# Shaping an antibody Fv against an ArsR/SmtB family transcription factor

The target, a bacterial ArsR/SmtB family transcription factor: MSHAPALTDREMTAIGKALADPRRFRMLREIAVAGTLCCQEMRATHPVSAATISHHMKELEAAGLVEIVRQGKFALLRFRQDTMQRYLGQLTGAFGAPLESCDD

The starting Fv: VH: DVQLQESGPSLVKPSQTLSLTCSVTGDSITRGWWSWIRKFPGNRLEYMGFVSAYGSTAYNPSLKSRISITRDTSKNQYYLDLNSVTTEDTATYYCANHNMDYWGQGTLVTVSA VL: DIVLTQSPATLSVTPGNSVSLSCRASQSIDKLLHWYQQKSHESPRLLIKYASTLESGIPSRFSGSGSGTDFTLSINSVETEDFGMYFCQQRRDQNKTFGGGTKLEIK

Predicted complex (target, then binder):
């Protein structure tokens, strides 16, 4: 049996904030489905400034959702599936039982 | 298990547009990034460009504005258009996913008068 | 553009012997290099990711090494099914250029 440590309330809030921006959410999805993405590819595929992309990547990194791997002057963007799975698991634990449907 | 298959004409006349289709099965094209690559006579490979999971594109600069990669998510297909072809565009054309661990079988396109 | 130079262009080997194939980049690409095999009448097959990570399903006789500008693909105890073309590809840029290839052939 393997355990990841539970996310703190602060960490849960940070992830929620990171996911709330529609542009940042799409960038995260692009990274997640690519597996690994170079920073140049992110810039080529989103119609925003390099500074805006850098801001969003820092927000995702700070939330633990993206790893930025620097190799000299280059950056790779990797999705942190482990963080996402912990987040989803804790949401399920907090809210997981679906309500019974109301009768007619 | 993702599968890719190229289709289109095997012969194109100079100055025309080369148009190819890649049909993807086993996953939705909205859940991946998709590329075109070609192999010239003499075994040289050239990366042509990609389309992202939500439709953004980037192209090999040597192909400049001659290339267009598009998709139809309802048919689960993506496309290559290469304008104003010459005999130097004769090659085997491949579609592949972003990581290039899945490739189509390739289709030879000959550009000849 | 990042230019990848593969050497030798052709390498003749007797099955059972080991070989090394070279790929040299015109500028540093750190470890952002993939290796592919292509046999006659087949599509390319991904062998090695990021200089040294073996792709799932690839035999352990294949290995990769290098960083920066100098990279090596090694094949220990070459088997008859290994003959064909080998290509390196840089993945530092969105224009993911390939090397010119090394043909591995039976001696």
């Amino acid at each position: 049996m393997s355990h990841a440590p539970a996310l703190t309330d602060r960490e849960m809030t940070a992830i929620g904030k990171a996911l709330a921006d529609p542009r940042r959410f799409r960038m995260l999805r692009e990274i997640a489905v690519a597996g690994t993405l170079c920073c140049q590819e992110m810039r080529a595929t989103h119609p925003v400034s390099a500074a805006t992309i850098s801001h969003h990547m820092k927000e995702l990194e700070a939330a633990g959702l993206v790893e930025i791997v620097r190799q000299g002057k280059f950056a790779l963007l990797r999705f942190r599936q482990d963080t996402m799975q912990r987040y989803l698991g804790q949401l399920t634990g907090a809210f997981g039982a679906p309500l019974e449907s109301c009768d007619d | 298990d993702v599968q890719l298959q190229e289709s289109g004409p095997s012969l194109v006349k100079p100055s025309q547009t080369l148009s190819l289709t890649c049909s993807v099965t086993g996953d939705s094209i909205t859940r991946g990034w998709w590329s075109w690559i070609r192999k010239f006579p003499g075994n040289r490979l050239e990366y042509m460009g990609f389309v992202s999971a939500y439709g953004s594109t980037a192209y090999n600069p040597s192909l400049k504005s001659r290339i267009s990669i598009t998709r139809d998510t309802s048919k689960n297909q993506y496309y290559l258009d290469l304008n104003s072809v010459t005999t130097e565009d004769t090659a085997t054309y491949y579609c592949a996913n972003h990581n290039m661990d899945y490739w189509g079988q390739g289709t030879l396109v000959t550009v000849s008068a | 553009d990042i230019v990848l130079t593969q050497s030798p262009a052709t390498l003749s080997v007797t099955p059972g012997n080991s070989v090394s194939l070279s790929c040299r980049a015109s500028q540093s690409i750190d470890k952002l290099l993939h290796w592919y095999q292509q046999k006659s009448h087949e599509s390319p097959r991904l062998l090695i990711k990021y200089a040294s990570t073996l792709e799932s399903g690839i035999p352990s006789r294949f290995s990769g090494s290098g960083s920066g500008t100098d990279f090596t693909l090694s094949i220990n105890s070459v088997e008859t099914e290994d003959f064909g073309m080998y290509f390196c590809q840089q993945r530092r840029d969105q224009n993911k250029t390939f090397g010119g290839g090394t043909k591995l052939e039976i001696k």

The site has a helical side, including Glu30, Val33, Glu41 and Thr45, and a strand side, including Gln71, Phe74 and Leu76. VH mostly faces the helices, VL the strands. Binder residues always carry their chain name, and unprefixed residues are the target's. Numbering is sequential along each chain.

All structures and binding outcomes here are computed, not measured. Each trial modifies the best design so far, called the template.

## CDR-H2 and the rim of the site

VH Phe50 and VH Ser56 both rest on Thr45, and the serine hydrogen-bonds to its backbone. Should VH p.Phe50Met with VH p.Ser56Thr be avoided?

Yes, predicted binding drops, and the template stays. The variant cannot be placed reliably, so its contacts are unknown. Losing a flat ring or adding a branch may spoil the fit around Thr45.

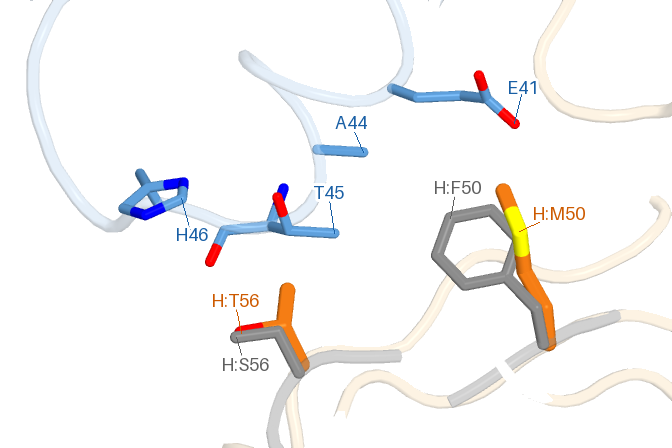
VH p.Phe50Met and VH p.Ser56Thr overlaid on the template's pose, with old side chains gray, new ones orange, and target Glu41, Ala44, Thr45 and His46 blue. Dashes in these pictures mark polar contacts in a single prediction; the description keeps to bonds found in a majority of the models.

VH Arg31 grazes Arg29 and Val33, while VL Asp30 lies against Gln71. Would VH p.Arg31Met with VL p.Asp30Tyr make binding weaker or stronger?

Stronger, the model predicts, and this becomes the template. The methionine remains peripheral, but the tyrosine spreads over Gln71, Gly72 and Phe74, and VH Ala53 meets Val33. Broader packing may help, as may removing a positive charge near Arg29.

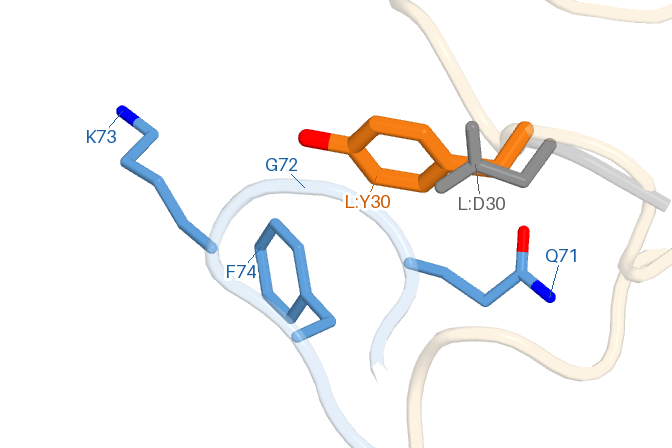
VL p.Asp30Tyr beside target Gln71, Gly72, Lys73 and Phe74.

VL Tyr30 now covers Gln71, Gly72 and Phe74, and VL Tyr50 touches Leu76. With VL p.Tyr30His and VL p.Tyr50Phe, would the binder lose grip?

No, its modelled grip stays about the same, and neither substitution is kept. The histidine contacts only Gln71 but hydrogen-bonds to it, while the phenylalanine leans on Thr36. The new bond perhaps offsets the lost packing.

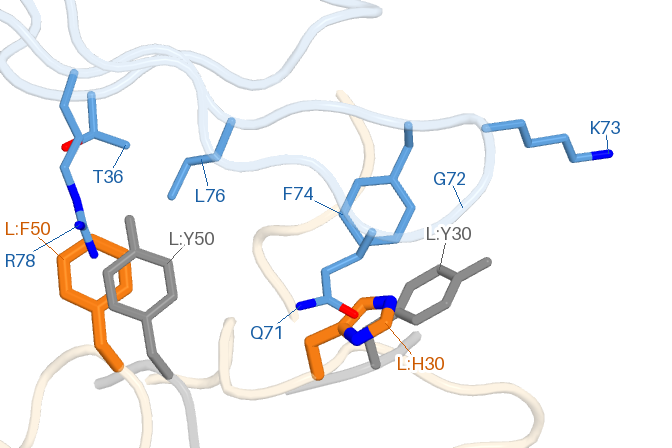
VL p.Tyr30His and VL p.Tyr50Phe with target Thr36, Gln71, Phe74 and Leu76.

## CDR-L3 and the residues facing Glu30

VH Ser52 hydrogen-bonds to Glu30, VL Arg92 lies on Phe74, and VL Gln94 holds Gln40 through packing and a backbone hydrogen bond. How does binding fare with VH p.Ser52Asn, VL p.Arg92Met and VL p.Gln94Ser?

Predicted binding improves, and all three enter the template. The asparagine keeps the Glu30 bond, the methionine stays on Phe74, and the new serine merely brushes Glu41 and Ala44. VH Ser56 gains a hydrogen bond to Arg26, although VH Trp33 loses its bond to the Glu30 side chain and VH Ala53 loosens from Glu30 and Val33. Methionine may suit the nonpolar Phe74, but its contribution is not isolated.

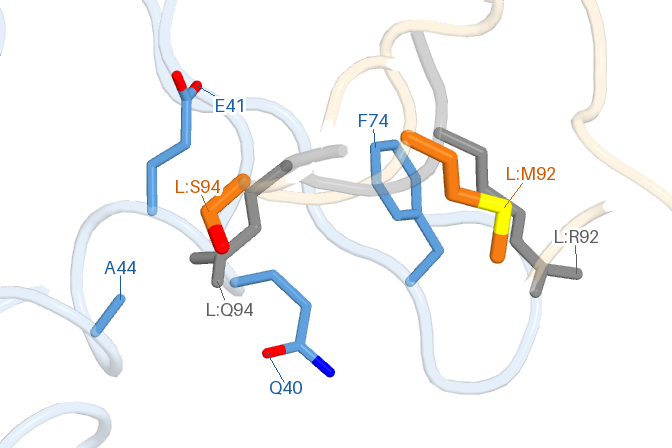
VL p.Gln94Ser and VL p.Arg92Met with target Gln40, Glu41, Ala44 and Phe74.

VH Trp33 hydrogen-bonds to the Glu30 backbone and spans Glu30, Val33, Ala34, Leu37, Glu41 and Thr45. VL Met92 touches Phe74. What do VH p.Trp33Lys and VL p.Met92Tyr do to binding?

They severely impair it in the prediction and are discarded. No dependable arrangement emerges. Burying lysine's charge on a partly nonpolar patch is a plausible cost, despite the nearby glutamates, and the tyrosine could also crowd Phe74.

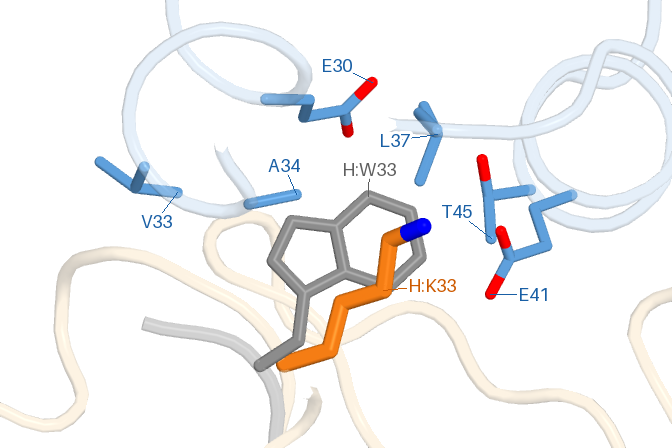
VH p.Trp33Lys overlaid on the template's pose, with target Glu30, Val33, Leu37 and Glu41.

VH Trp33 therefore still spans that patch, while VL Tyr30 rests on Gln71 and Phe74. Should VH p.Trp33Ile with VL p.Tyr30Leu be avoided?

Yes, computed binding falls, and the template stands. The isoleucine reaches only Val33, the leucine only Gln71. VH His98 trades its Glu41 hydrogen bond for contact with Ala34, VH Phe50 meets Glu41, and VH Ser56 bonds to the Thr45 backbone. These adjustments apparently fail to repay what the two rings supplied.

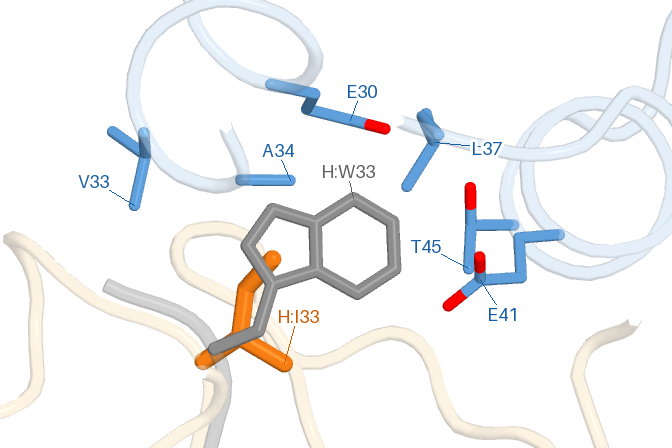
VH p.Trp33Ile among target Glu30, Val33, Ala34, Leu37, Glu41 and Thr45.

## The tip of CDR-H2

VH Ser56 hydrogen-bonds to Arg26 and sits against Thr45, while VH Thr57 skims Ala44. Would a variant with VH p.Ser56Tyr and VH p.Thr57Phe bind more weakly or more strongly?

Far more weakly, by prediction, so it is set aside. The model finds no trustworthy placement. Adjacent aromatic rings may be too bulky where the loop approaches Thr45.

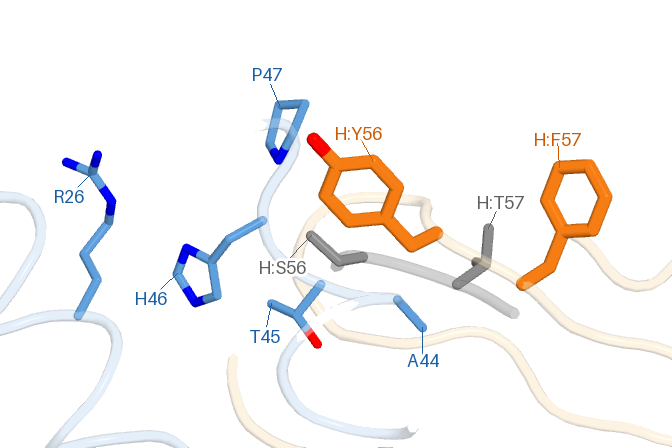
VH p.Ser56Tyr and VH p.Thr57Phe near target Arg26, Ala44, Thr45 and Pro47.

VH Ala53 only just reaches Arg29 and Val33, and VH Ser56 still engages Arg26 and Thr45. Would VH p.Ala53Tyr with VH p.Ser56Asn loosen the grip?

Yes, the predicted grip loosens greatly, and the template is unchanged. The binding geometry is again uncertain. Every replacement of VH Ser56 accompanies a loss, suggesting that its small hydroxyl side chain fits closely, though the tyrosine could be responsible here.

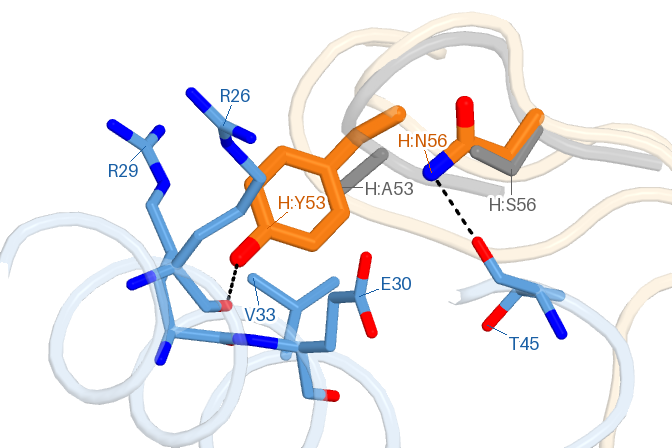
VH p.Ala53Tyr and VH p.Ser56Asn with target Arg26, Arg29, Val33 and Thr45.

## CDR-H3 and its surroundings

VH Asn99 lightly touches Ala34, and VL Leu32 lies against Leu76. What becomes of binding with VH p.Asn99Ser and VL p.Leu32Met?

Modelled binding is impaired, and neither is retained. The methionine adds Thr36 to its Leu76 contact and VL Met92 reaches Gln71, but the serine has no lasting partner. VH Trp33 also loses its bond to the Glu30 backbone and its contacts with Glu41 and Thr45, so the asparagine may help seat its neighbours.

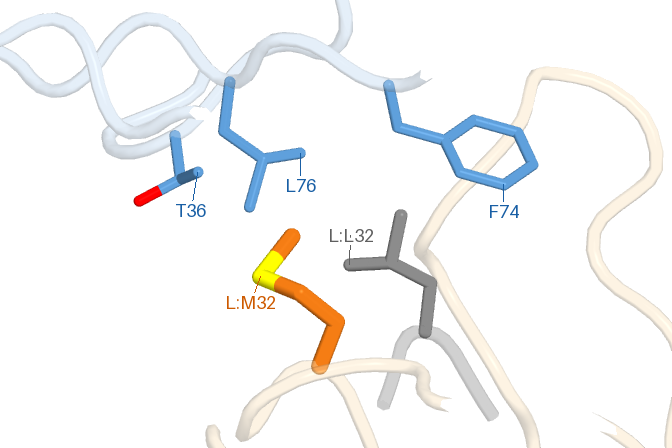
VL p.Leu32Met beside target Thr36, Phe74 and Leu76.

VH Ala53 remains at the fringe of Arg29 and Val33, while VH His98 hydrogen-bonds to Glu41. What effect do VH p.Ala53Leu and VH p.His98Phe have?

They enhance predicted binding and join the template. The leucine settles along Arg29, Glu30 and Val33. The phenylalanine covers Ala34, Leu37 and Glu41, while VH Trp33 withdraws from Glu41. Added nonpolar packing, at either position or both, probably outweighs the lost hydrogen bond.

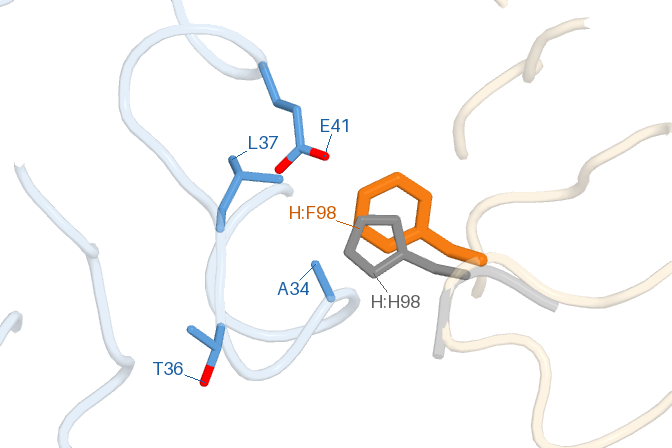
VH p.His98Phe with target Ala34, Thr36, Leu37 and Glu41.

VH Gly32 scarcely meets Val33, and VH Phe98 now covers Ala34, Leu37 and Glu41. Should we avoid VH p.Gly32Phe with VH p.Phe98Tyr?

Yes, binding is expected to drop, so we keep the template. The new phenylalanine contacts Val33, and the tyrosine hydrogen-bonds to Glu41 but leaves Leu37. VH Trp33 loses Thr45, and VL Leu32 loses Phe74. A ring in place of glycine may shift how the Fv sits.

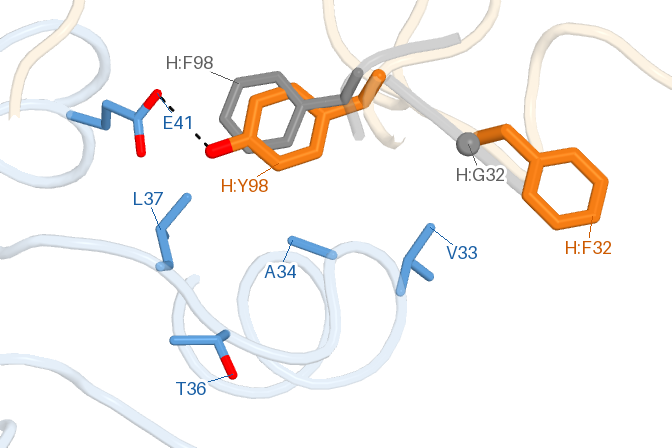
VH p.Phe98Tyr and VH p.Gly32Phe near target Val33, Ala34, Leu37 and Glu41.

## CDR-H1 against the helices

VH Trp33 bonds to the Glu30 backbone and touches Val33, Ala34, Leu37 and Thr45. VH Tyr54 lies along Arg26, Arg29 and Glu30. Would VH p.Trp33Arg with VH p.Tyr54Glu weaken binding or strengthen it?

They weaken it sharply in the model and are dropped. Without a credible complex, we can only infer the cause: arginine may bury a charge on nonpolar surface, and glutamate may repel Glu30 despite the arginines nearby.

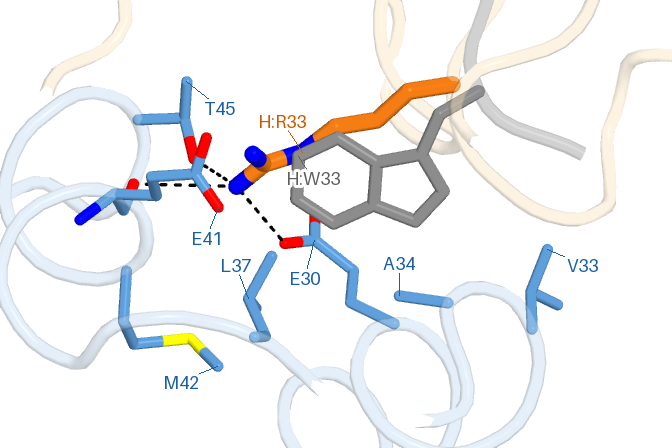
VH p.Trp33Arg with target Glu30, Val33, Leu37, Glu41 and Met42.

VH Trp33 retains those contacts, from Glu30 to Thr45, and VL Asp93 grazes Gln40. If we make VH p.Trp33Leu and VL p.Asp93Ala, does the binder lose grip?

No, its computed grip tightens, giving a new template. The leucine touches just Glu30 and Val33, while the alanine meets Phe74 as VL Tyr30 and VL Leu32 leave it. VH Phe50 gains Glu41, VH Asn52 presses against Glu30, and VH Tyr54 trades Glu30 for a hydrogen bond to the Arg26 backbone.

So the tryptophan is dispensable. Leucine may fit better than the β-branched isoleucine, but the template and partner substitution differ too, and removing the aspartate could supply the gain.

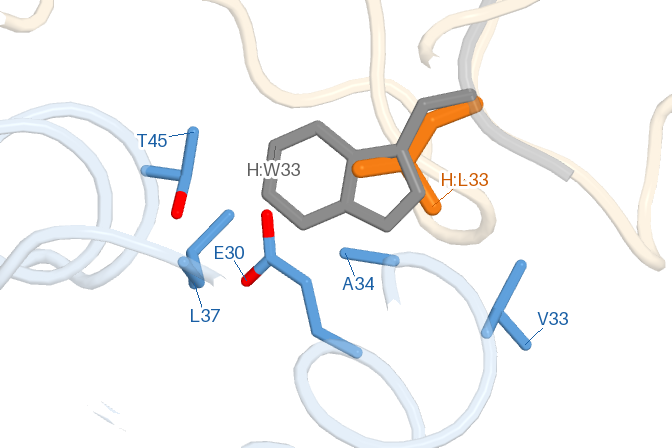
VH p.Trp33Leu among target Glu30, Val33, Ala34, Leu37 and Thr45.

## CDR-L1 against the strands

VL Tyr30 now rests on Val69 and Gln71, and VL Leu32 on Leu76. How does binding respond to VL p.Tyr30Leu and VL p.Leu32Glu?

It is predicted to improve, and both are carried forward. The new leucine keeps Gln71, which VL Ser28 also reaches. The glutamate stays against Leu76 and forms a salt bridge with Arg78. That charge pair is the likeliest benefit, since VL p.Tyr30Leu also appears in a losing trial, though neither is tested alone.

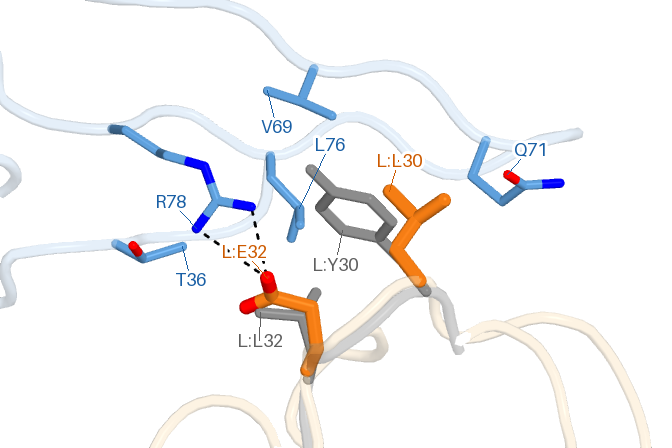
VL p.Tyr30Leu and VL p.Leu32Glu with target Val69, Gln71, Leu76 and Arg78.

## VH along the Glu41 helix

VH Thr57 skims Ala44 and Thr45, while VH Phe98 covers Ala34, Leu37 and Glu41. What do VH p.Thr57Pro and VH p.Phe98Tyr do to binding?

They leave predicted binding roughly unchanged and are not adopted. The proline remains marginal. The tyrosine preserves the packing and hydrogen-bonds to Glu41 and the Thr36 backbone, and VL Ser94 bonds to Gln40. These bonds may only repay the cost of taking polar groups out of water. Tolerance of tyrosine here also points toward VH p.Gly32Phe as the earlier liability.

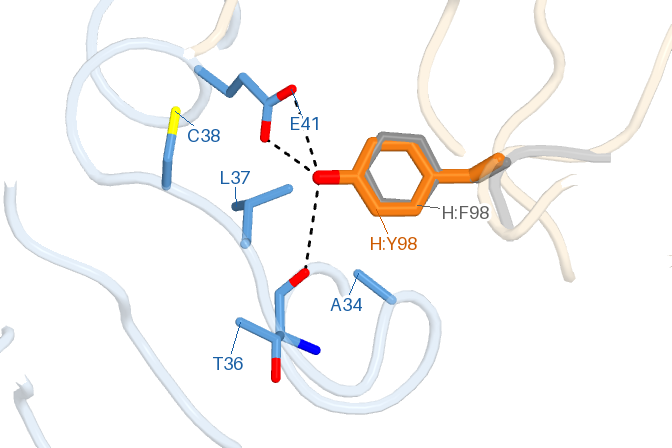
VH p.Phe98Tyr beside target Ala34, Thr36, Leu37, Cys38 and Glu41.

## The whole interface

The best design overall is the template completed by VL p.Tyr30Leu and VL p.Leu32Glu: VH: DVQLQESGPSLVKPSQTLSLTCSVTGDSITMGLWSWIRKFPGNRLEYMGFVNLYGSTAYNPSLKSRISITRDTSKNQYYLDLNSVTTEDTATYYCANFNMDYWGQGTLVTVSA VL: DIVLTQSPATLSVTPGNSVSLSCRASQSILKELHWYQQKSHESPRLLIKYASTLESGIPSRFSGSGSGTDFTLSINSVETEDFGMYFCQQRMASNKTFGGGTKLEIK

It carries VH Met31, VH Leu33, VH Asn52, VH Leu53 and VH Phe98, with VL Leu30, VL Glu32, VL Met92, VL Ala93 and VL Ser94. Its interface is confidently modelled, and its predicted binding is far better than the starting Fv's.

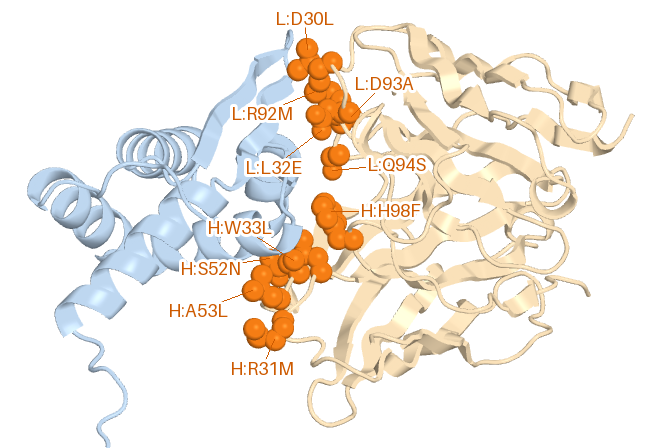
The final complex, with the target pale blue, the binder pale orange, and side chains that differ from the start as orange spheres.

What does this target want? On the helices, the predictions favor nonpolar side chains: leucines at VH 33 and VH 53 around Glu30, and an aromatic ring at VH 98 over Ala34 and Leu37. Hydrogen bonds border this patch, from VH Asn52 to Glu30 and from VH Tyr54, VH Ser56 and VH Asn99 to the target backbone. On the strands, they favor VL Met92 and VL Ala93 against Phe74. Charges suit places with a direct partner, as VL Glu32 has in Arg78 and VL Lys96 in Glu41.

The predictions argue against positive charge at VH 33, bulk at VH 32, and replacing VH Ser56, and they do not reliably reward extra hydrogen bonds. Because every trial combines substitutions, each single-position preference remains an inference.